Student: The target is an HxlR family transcriptional regulator from Pseudomonadota.

Target sequence: MTEDVRSPPADVFKEACISRRILESLADKWALLLIHRLASGPARTAELRRCIGGISEKMLIQTLRRLERNGFVVRRSFNEVPPRVEYSLTALGASLSEPIRAFDTWVERNIAAVTAAQQAFDGRKD

Starting binder sequence: SDRDEILDDYALGMRGQMAYHAARKGLGPPREVVAELRDMARQARNPVYAKMLRELADEVERENQ

Modelled complex:
């Protein structure tokens, strides 16, 4: 009797990382945008706030804390003046880079259609 | 605001692709993934995003019959 067990060696980023609980942790648009930005490299809180327009400092810190608790980001504190804190993706968080890239590619290919649909909808409301 | 609506749809699209990739890898229960994708499609304001999400749901359903 053989069973097909296809898992990466010693890597928690096995394809199981996209379970219902993981999807629930990522339900918040701020969490998704943060993971997207951190896929490009570590960032400080101020950089994340500038990149993700519209997010409050309170919401940013709450979302980062949730991502850290769920294993997607890691926080590193440097003893500097002023104090410096950086966030980066864990290996679990980085495993989301492929679907993020696939989605970005779809957007690039479909942005004209997205824009046209939006304009058609807005014109109908008149 | 218009910016918030754009970000909401963008986030739904990303979330949908993540759920779709999980199902294709045999991770996550297919019926739950289909339900999530269809729920995301209902939330999307822009019909191009909604169509993409519905198509992903339909594909997961077909592949897991």
């Amino acid at each position: 009797m053989t069973e097909d067990v296809r898992s990466p060696p010693a890597d928690v980023f096995k394809e199981a990382c996209i379970s219902r609980r993981i999807l629930e942790s990522l339900a918040d648009k701020w969490a998704l945008l943060l993971i997207h930005r951190l896929a490009s490299g570590p960032a400080r809180t101020a950089e994340l706030r500038r990149c993700i327009g519209g997010i409050s400092e309170k919401m940013l810190i709450q979302t980062l804390r949730r991502l850290e608790r769920n294993g997607f980001v890691v926080r590193r504190s440097f003893n500097e003046v002023p104090p410096r804190v950086e966030y980066s993706l864990t290996a679990l968080g980085a495993s989301l880079s492929e679907p993020i890239r696939a989605f970005d590619t779809w957007v690039e290919r479909n942005i004209a259609a997205v824009t046209a649909a939006q304009q058609a909808f807005d014109g109908r409301k008149d | 605001s218009d910016r918030d609506e754009i970000l909401d749809d963008y986030a739904l699209g990303m979330r949908g692709q993540m759920a779709y990739h999980a199902a294709r890898k045999g991770l996550g229960p297919p019926r739950e993934v289909v339900a999530e994708l269809r729920d995301m499609a209902r939330q999307a304001r822009n019909p191009v995003y909604a169509k993409m999400l519905r198509e992903l749901a339909d594909e997961v359903e077909r592949e897991n019959q």

All structures and binding effects here are computed predictions, not experimental measurements.

What happens on changing the binder's valine 48 to tryptophan?

Tutor: The substitution is predicted to be very damaging. Val48, in helix 3, rests against the target's Trp106, Ala113 and Val114. The variant cannot be placed reliably on the target, perhaps because the bulky indole does not fit there.

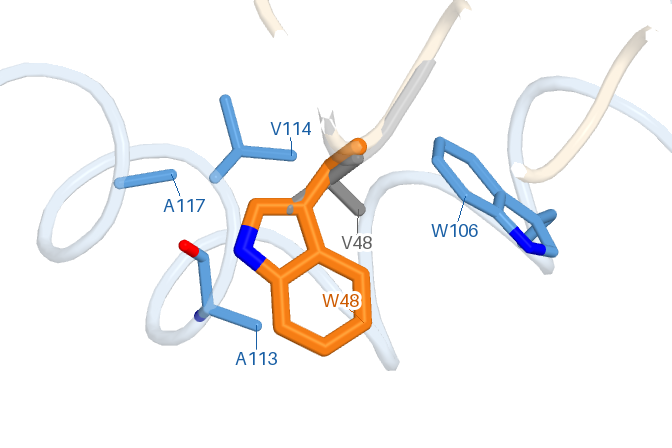
Valine 48 to tryptophan, overlaid on the parent's pose, with the old side chain gray, the new one orange and target Trp106, Ala113 and Val114 blue. Here and below, any dashes link polar atoms that lie close in one sampled model; the text goes by what most predictions agree on, which may be fewer bonds.

Student: What about tyrosine 49 to asparagine?

Tutor: That is expected to hurt badly. Tyr49, also in helix 3, lies against target Phe103, Trp106 and Val114. Small, polar asparagine probably cannot cover this hydrophobic surface, and no dependable binding arrangement emerges.

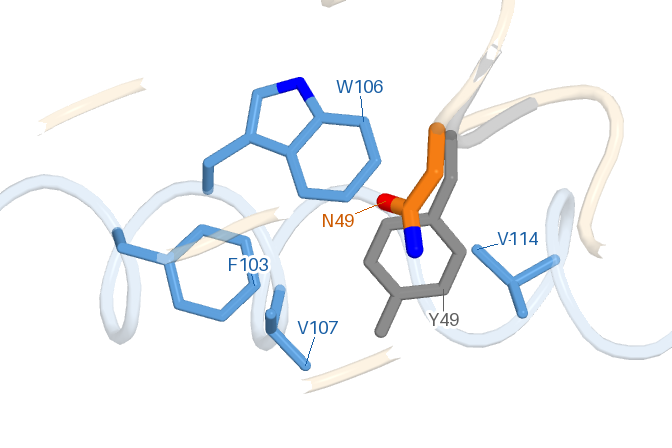
Tyrosine 49 to asparagine, overlaid on the parent's pose, with target Phe103, Trp106 and Val114.

Student: And valine 48 to phenylalanine?

Tutor: It is predicted to be very damaging. Valine's fit against target Trp106, Ala113 and Val114 again gives way to an uncertain placement. Both aromatic replacements fare poorly, which suggests that space here is limited.

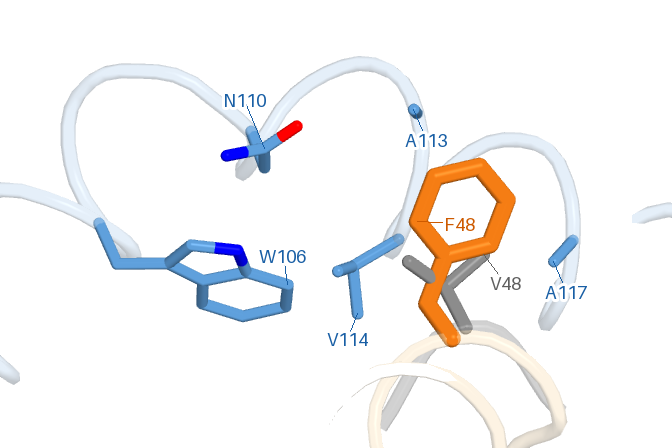
Valine 48 to phenylalanine, beside target Trp106, Ala113 and Val114.

Student: How does methionine 14 to valine fare?

Tutor: It is expected to hurt greatly. From helix 1, Met14 reaches target Leu32, His36, Ile100 and Phe103. The variant's position is unresolved, but shorter, branched valine probably cannot span those residues as flexible methionine does.

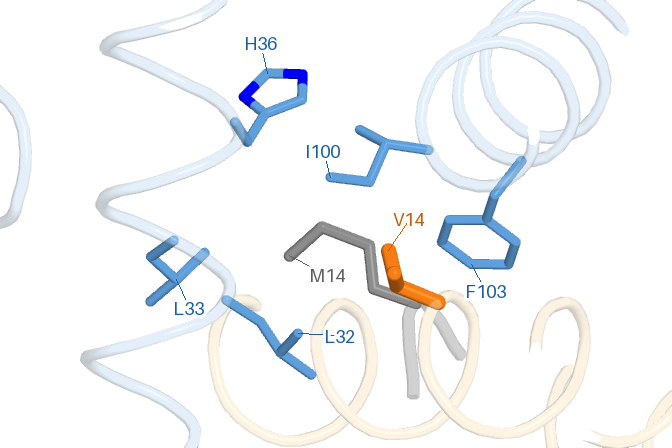
Methionine 14 to valine, among target Leu32, His36, Ile100 and Phe103.

Student: What does glutamine 17 to leucine do?

Tutor: This variant is predicted to be strongly damaging. Gln17 in helix 1 leans on target Phe103, whereas leucine yields no trustworthy complex. Leucine would ordinarily suit an aromatic neighbor, so that contact does not explain the result.

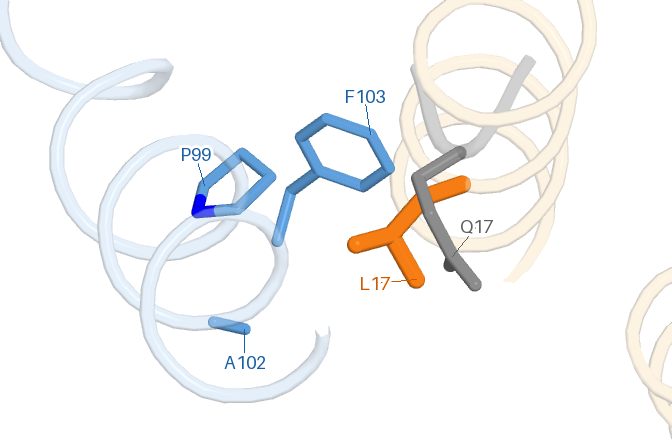
Glutamine 17 to leucine, near target Pro99, Ala102 and Phe103.

Student: And aspartate 8 to glutamine?

Tutor: The change is expected to hurt. Asp8 in helix 1 forms a salt bridge with target Lys29. The variant's placement is uncertain, plausibly because neutral glutamine gives up that charge attraction.

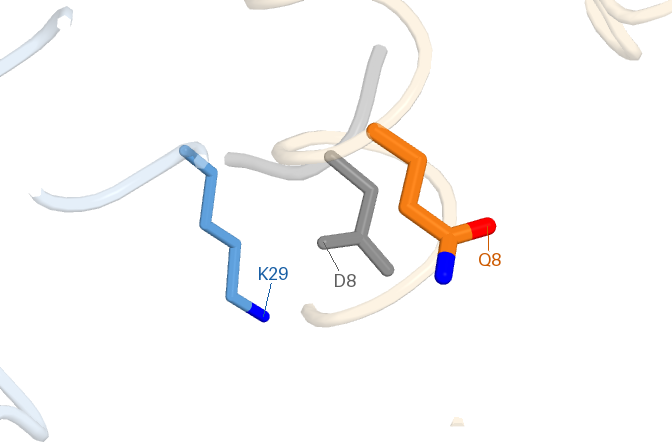
Aspartate 8 to glutamine, with target Lys29.

Student: What about aspartate 4 to histidine?

Tutor: It is predicted to be tolerated, with no clear gain, so the parent sequence stays as it is. Either residue at this helix 1 position only grazes target Lys29, so probably little depends on it.

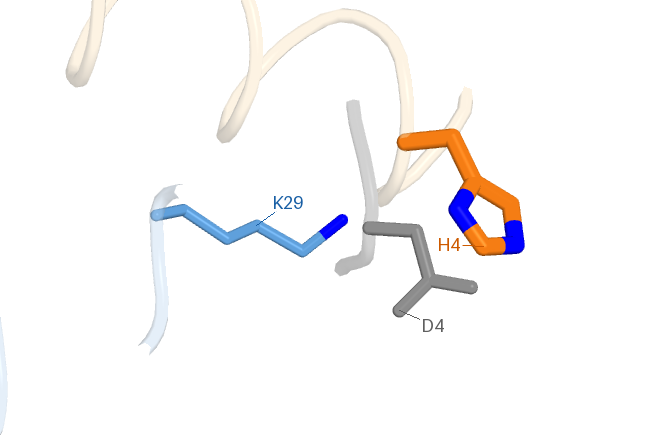
Aspartate 4 to histidine, with target Lys29.

Student: How does leucine 7 to glutamine compare?

Tutor: It is expected to make little difference. Leu7 in helix 1 brushes target Lys29, Leu33 and Gly53, while glutamine brushes only Lys29. Binder Met18 gains contact with target Leu23, but the Asp8 salt bridge disappears, as does the packing of binder Tyr10 and Ala11 against target Leu33 and Lys29, respectively. These shifts may offset each other.

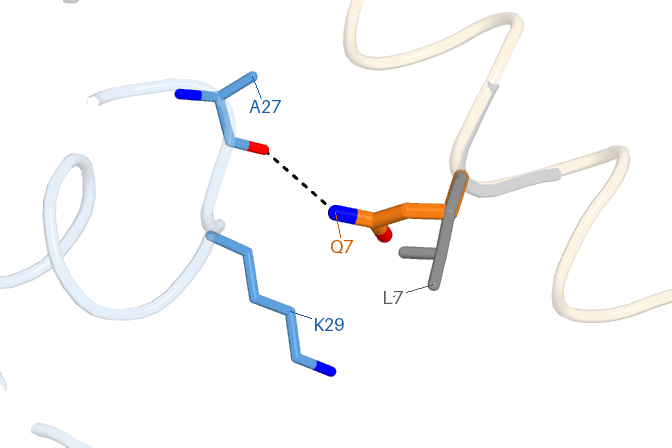
Leucine 7 to glutamine, with the parent overlaid on the new pose, near target Ala27 and Lys29.

Student: What happens with glycine 28 to leucine?

Tutor: This is predicted to be highly advantageous, and the variant becomes the parent sequence. Gly28, in a loop, hardly reaches target Ile18. Leucine settles against target Ser19, Arg20 and Leu23, probably burying surface that glycine, lacking a side chain, leaves uncovered.

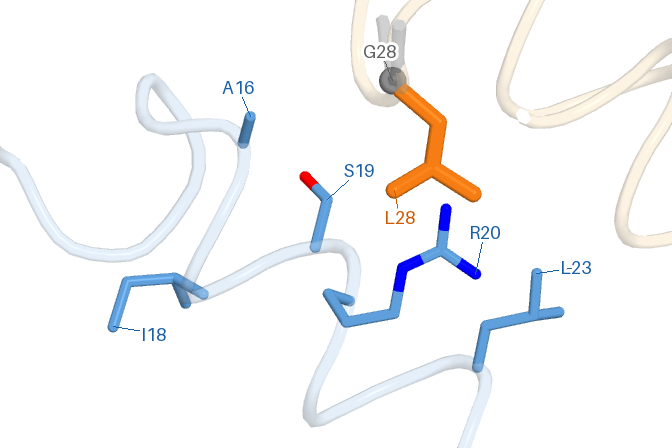
Glycine 28 to leucine, with target Ile18, Ser19, Arg20 and Leu23.

Student: And alanine 11 to arginine?

Tutor: That is expected to hurt severely. Ala11 in helix 1 sits against target Lys29, while arginine meets Ala27 instead. Binder Tyr10 gains contact with target Val107, but binder His21 loses target Glu98. A long, positive side chain may be too large here, or be repelled by the lysine.

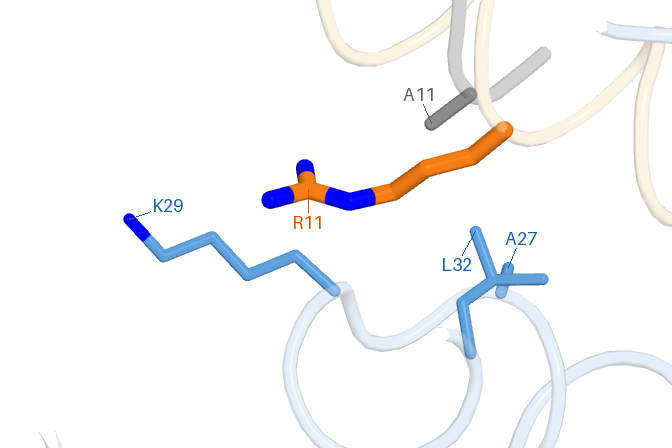
Alanine 11 to arginine, near target Ala27, Lys29 and Leu32.

Student: What does aspartate 2 to proline do?

Tutor: It is predicted to be tolerated, but is not carried forward. Asp2 lies near the similarly charged target Asp122, and proline makes no lasting target contact. Any repulsion relieved seems minor, and proline is often accommodated at the start of a helix, as here in helix 1.

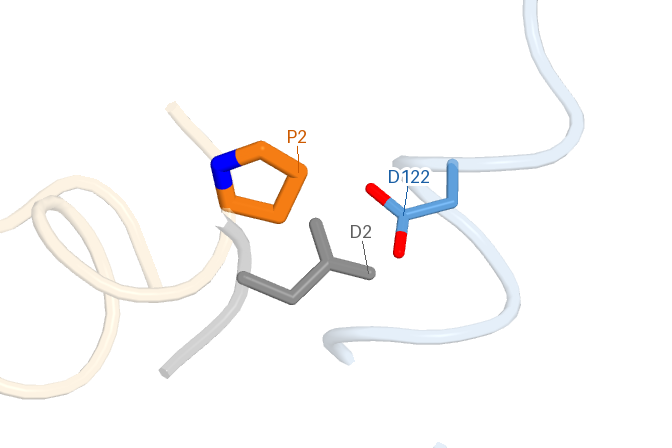
Aspartate 2 to proline, with target Asp122.

Student: And proline 29 to leucine?

Tutor: The expected effect is neutral, leaving the parent sequence unchanged. Pro29, in the loop, touches target Ala16. Leucine finds no steady partner, while binder Arg3 picks up target Gly53, possibly an even trade.

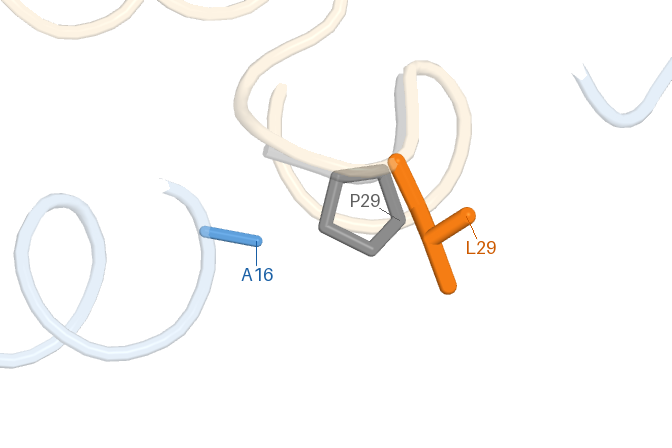
Proline 29 to leucine, with target Ala16.

Student: How about methionine 18 to isoleucine?

Tutor: This substitution is expected to help, and it joins Leu28 in the parent sequence. Met18 in helix 1 contacts target Leu32, Leu96, Pro99 and Ile100, whereas isoleucine contacts Leu26 and Pro99. Binder Tyr10 also gains packing with target Val107, and binder Met14 with target Ile100. The more compact hydrophobic residue may let the helix seat better.

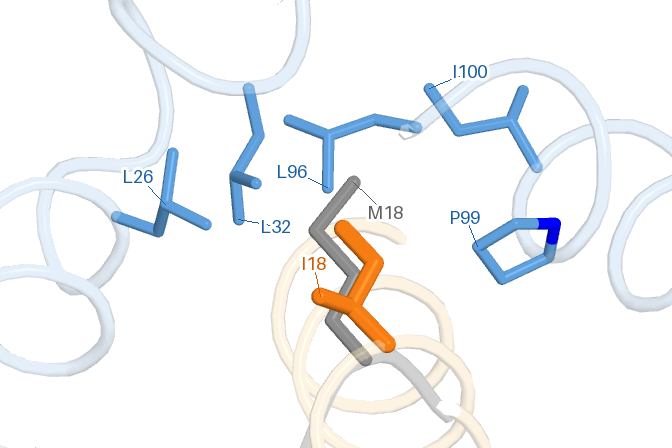
Methionine 18 to isoleucine, among target Leu26, Leu32, Leu96, Pro99 and Ile100.

Student: What about glycine 13 to methionine?

Tutor: It is predicted to be very damaging. Gly13 in helix 1 only skims target Phe103, and with methionine the binder has no well-defined position. A long side chain may crowd the helix's approach to the target.

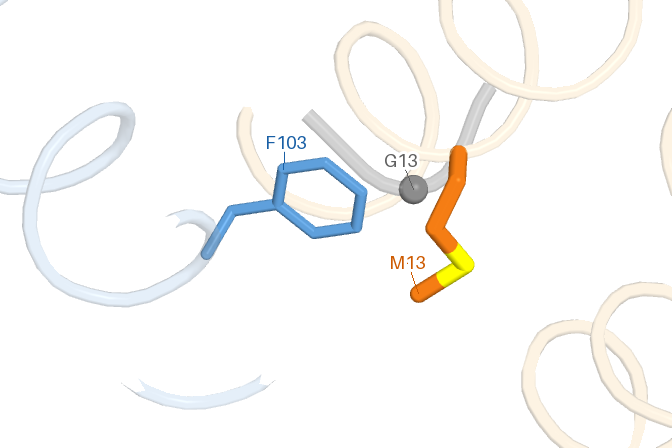
Glycine 13 to methionine, with target Phe103.

Student: And alanine 11 to serine?

Tutor: That is expected to hurt. Serine keeps alanine's contact with target Lys29, and binder Leu7 gains target Trp30. However, binder Tyr10 loses its hydrogen bond to target His36 and its packing against Val107. Together with the arginine variant, this suggests that position 11 suits a small, nonpolar residue.

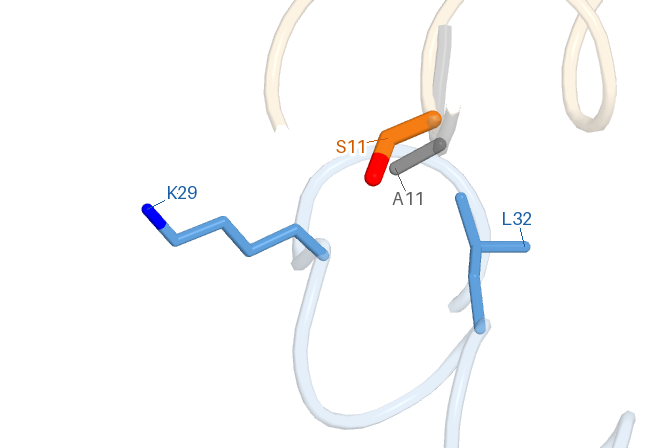
Alanine 11 to serine, near target Lys29 and Leu32.

Student: What happens with alanine 22 to leucine?

Tutor: It is predicted to be advantageous and is kept. Ala22 in helix 1 has no consistent target contact, while leucine reaches the target's Ile22. Pairing these aliphatic side chains probably extends the hydrophobic interface.

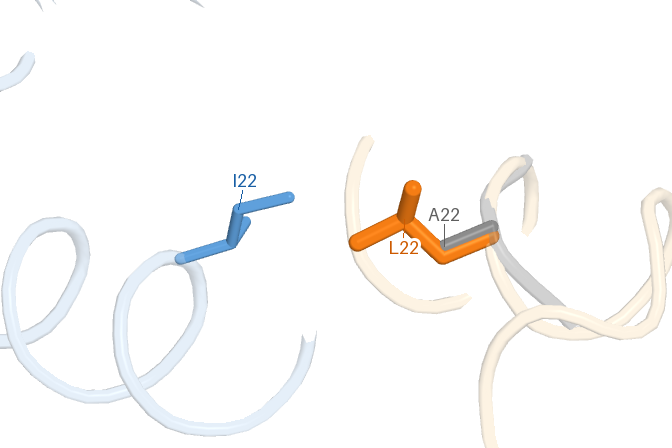
Alanine 22 to leucine, with target Ile22.

Student: Which variant ranks highest overall?

Tutor: The one combining glycine 28 to leucine, methionine 18 to isoleucine and alanine 22 to leucine. It is predicted to be far better than the starting binder, and its interface is modelled with confidence.

Its sequence is: SDRDEILDDYALGMRGQIAYHLARKGLLPPREVVAELRDMARQARNPVYAKMLRELADEVERENQ

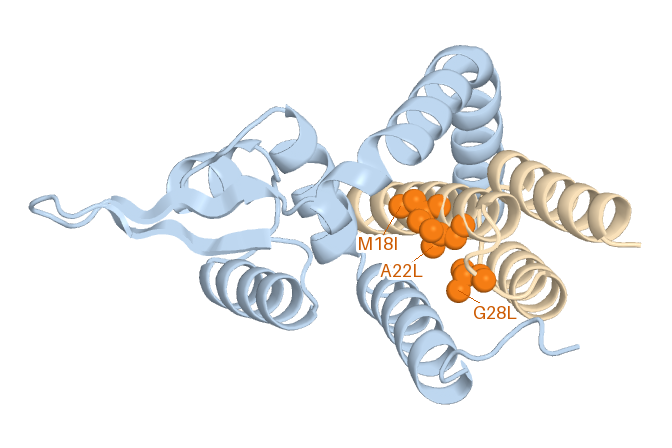
The whole final complex, with the target pale blue, the binder pale orange and side chains that differ from the start as orange spheres.

Student: What does this target want from a binder?

Tutor: The predictions favor a broad hydrophobic face with polar contacts around it. On binder helix 1, that means long, flexible Met14 against target Leu32, His36, Ile100 and Phe103, and branched Ile18 against Leu26 and Pro99. Leucines at binder positions 22 and 28 extend the face toward target Ser19, Ile22 and Leu23. On helix 3, compact Val48 and aromatic Tyr49 cover target Trp106 and Val114.

The models also favor keeping binder Gln17 beside target Phe103 and acidic Asp8 opposite target Lys29, although one variant loses that salt bridge at no net cost. Other contacts appear in the final model but are not tested by substitution. Binder Tyr10 and Met52 both meet target Phe103, binder Arg15 hydrogen bonds to the target backbone, and binder Glu32 and Glu36 pair with target Arg20.

The predictions argue against aromatic bulk at binder position 48, asparagine at 49, valine at 14, leucine at 17, and replacing small Ala11 or Gly13 with the larger residues tried. They favor added hydrophobic bulk where it appears to have both room and a partner, as at positions 22 and 28.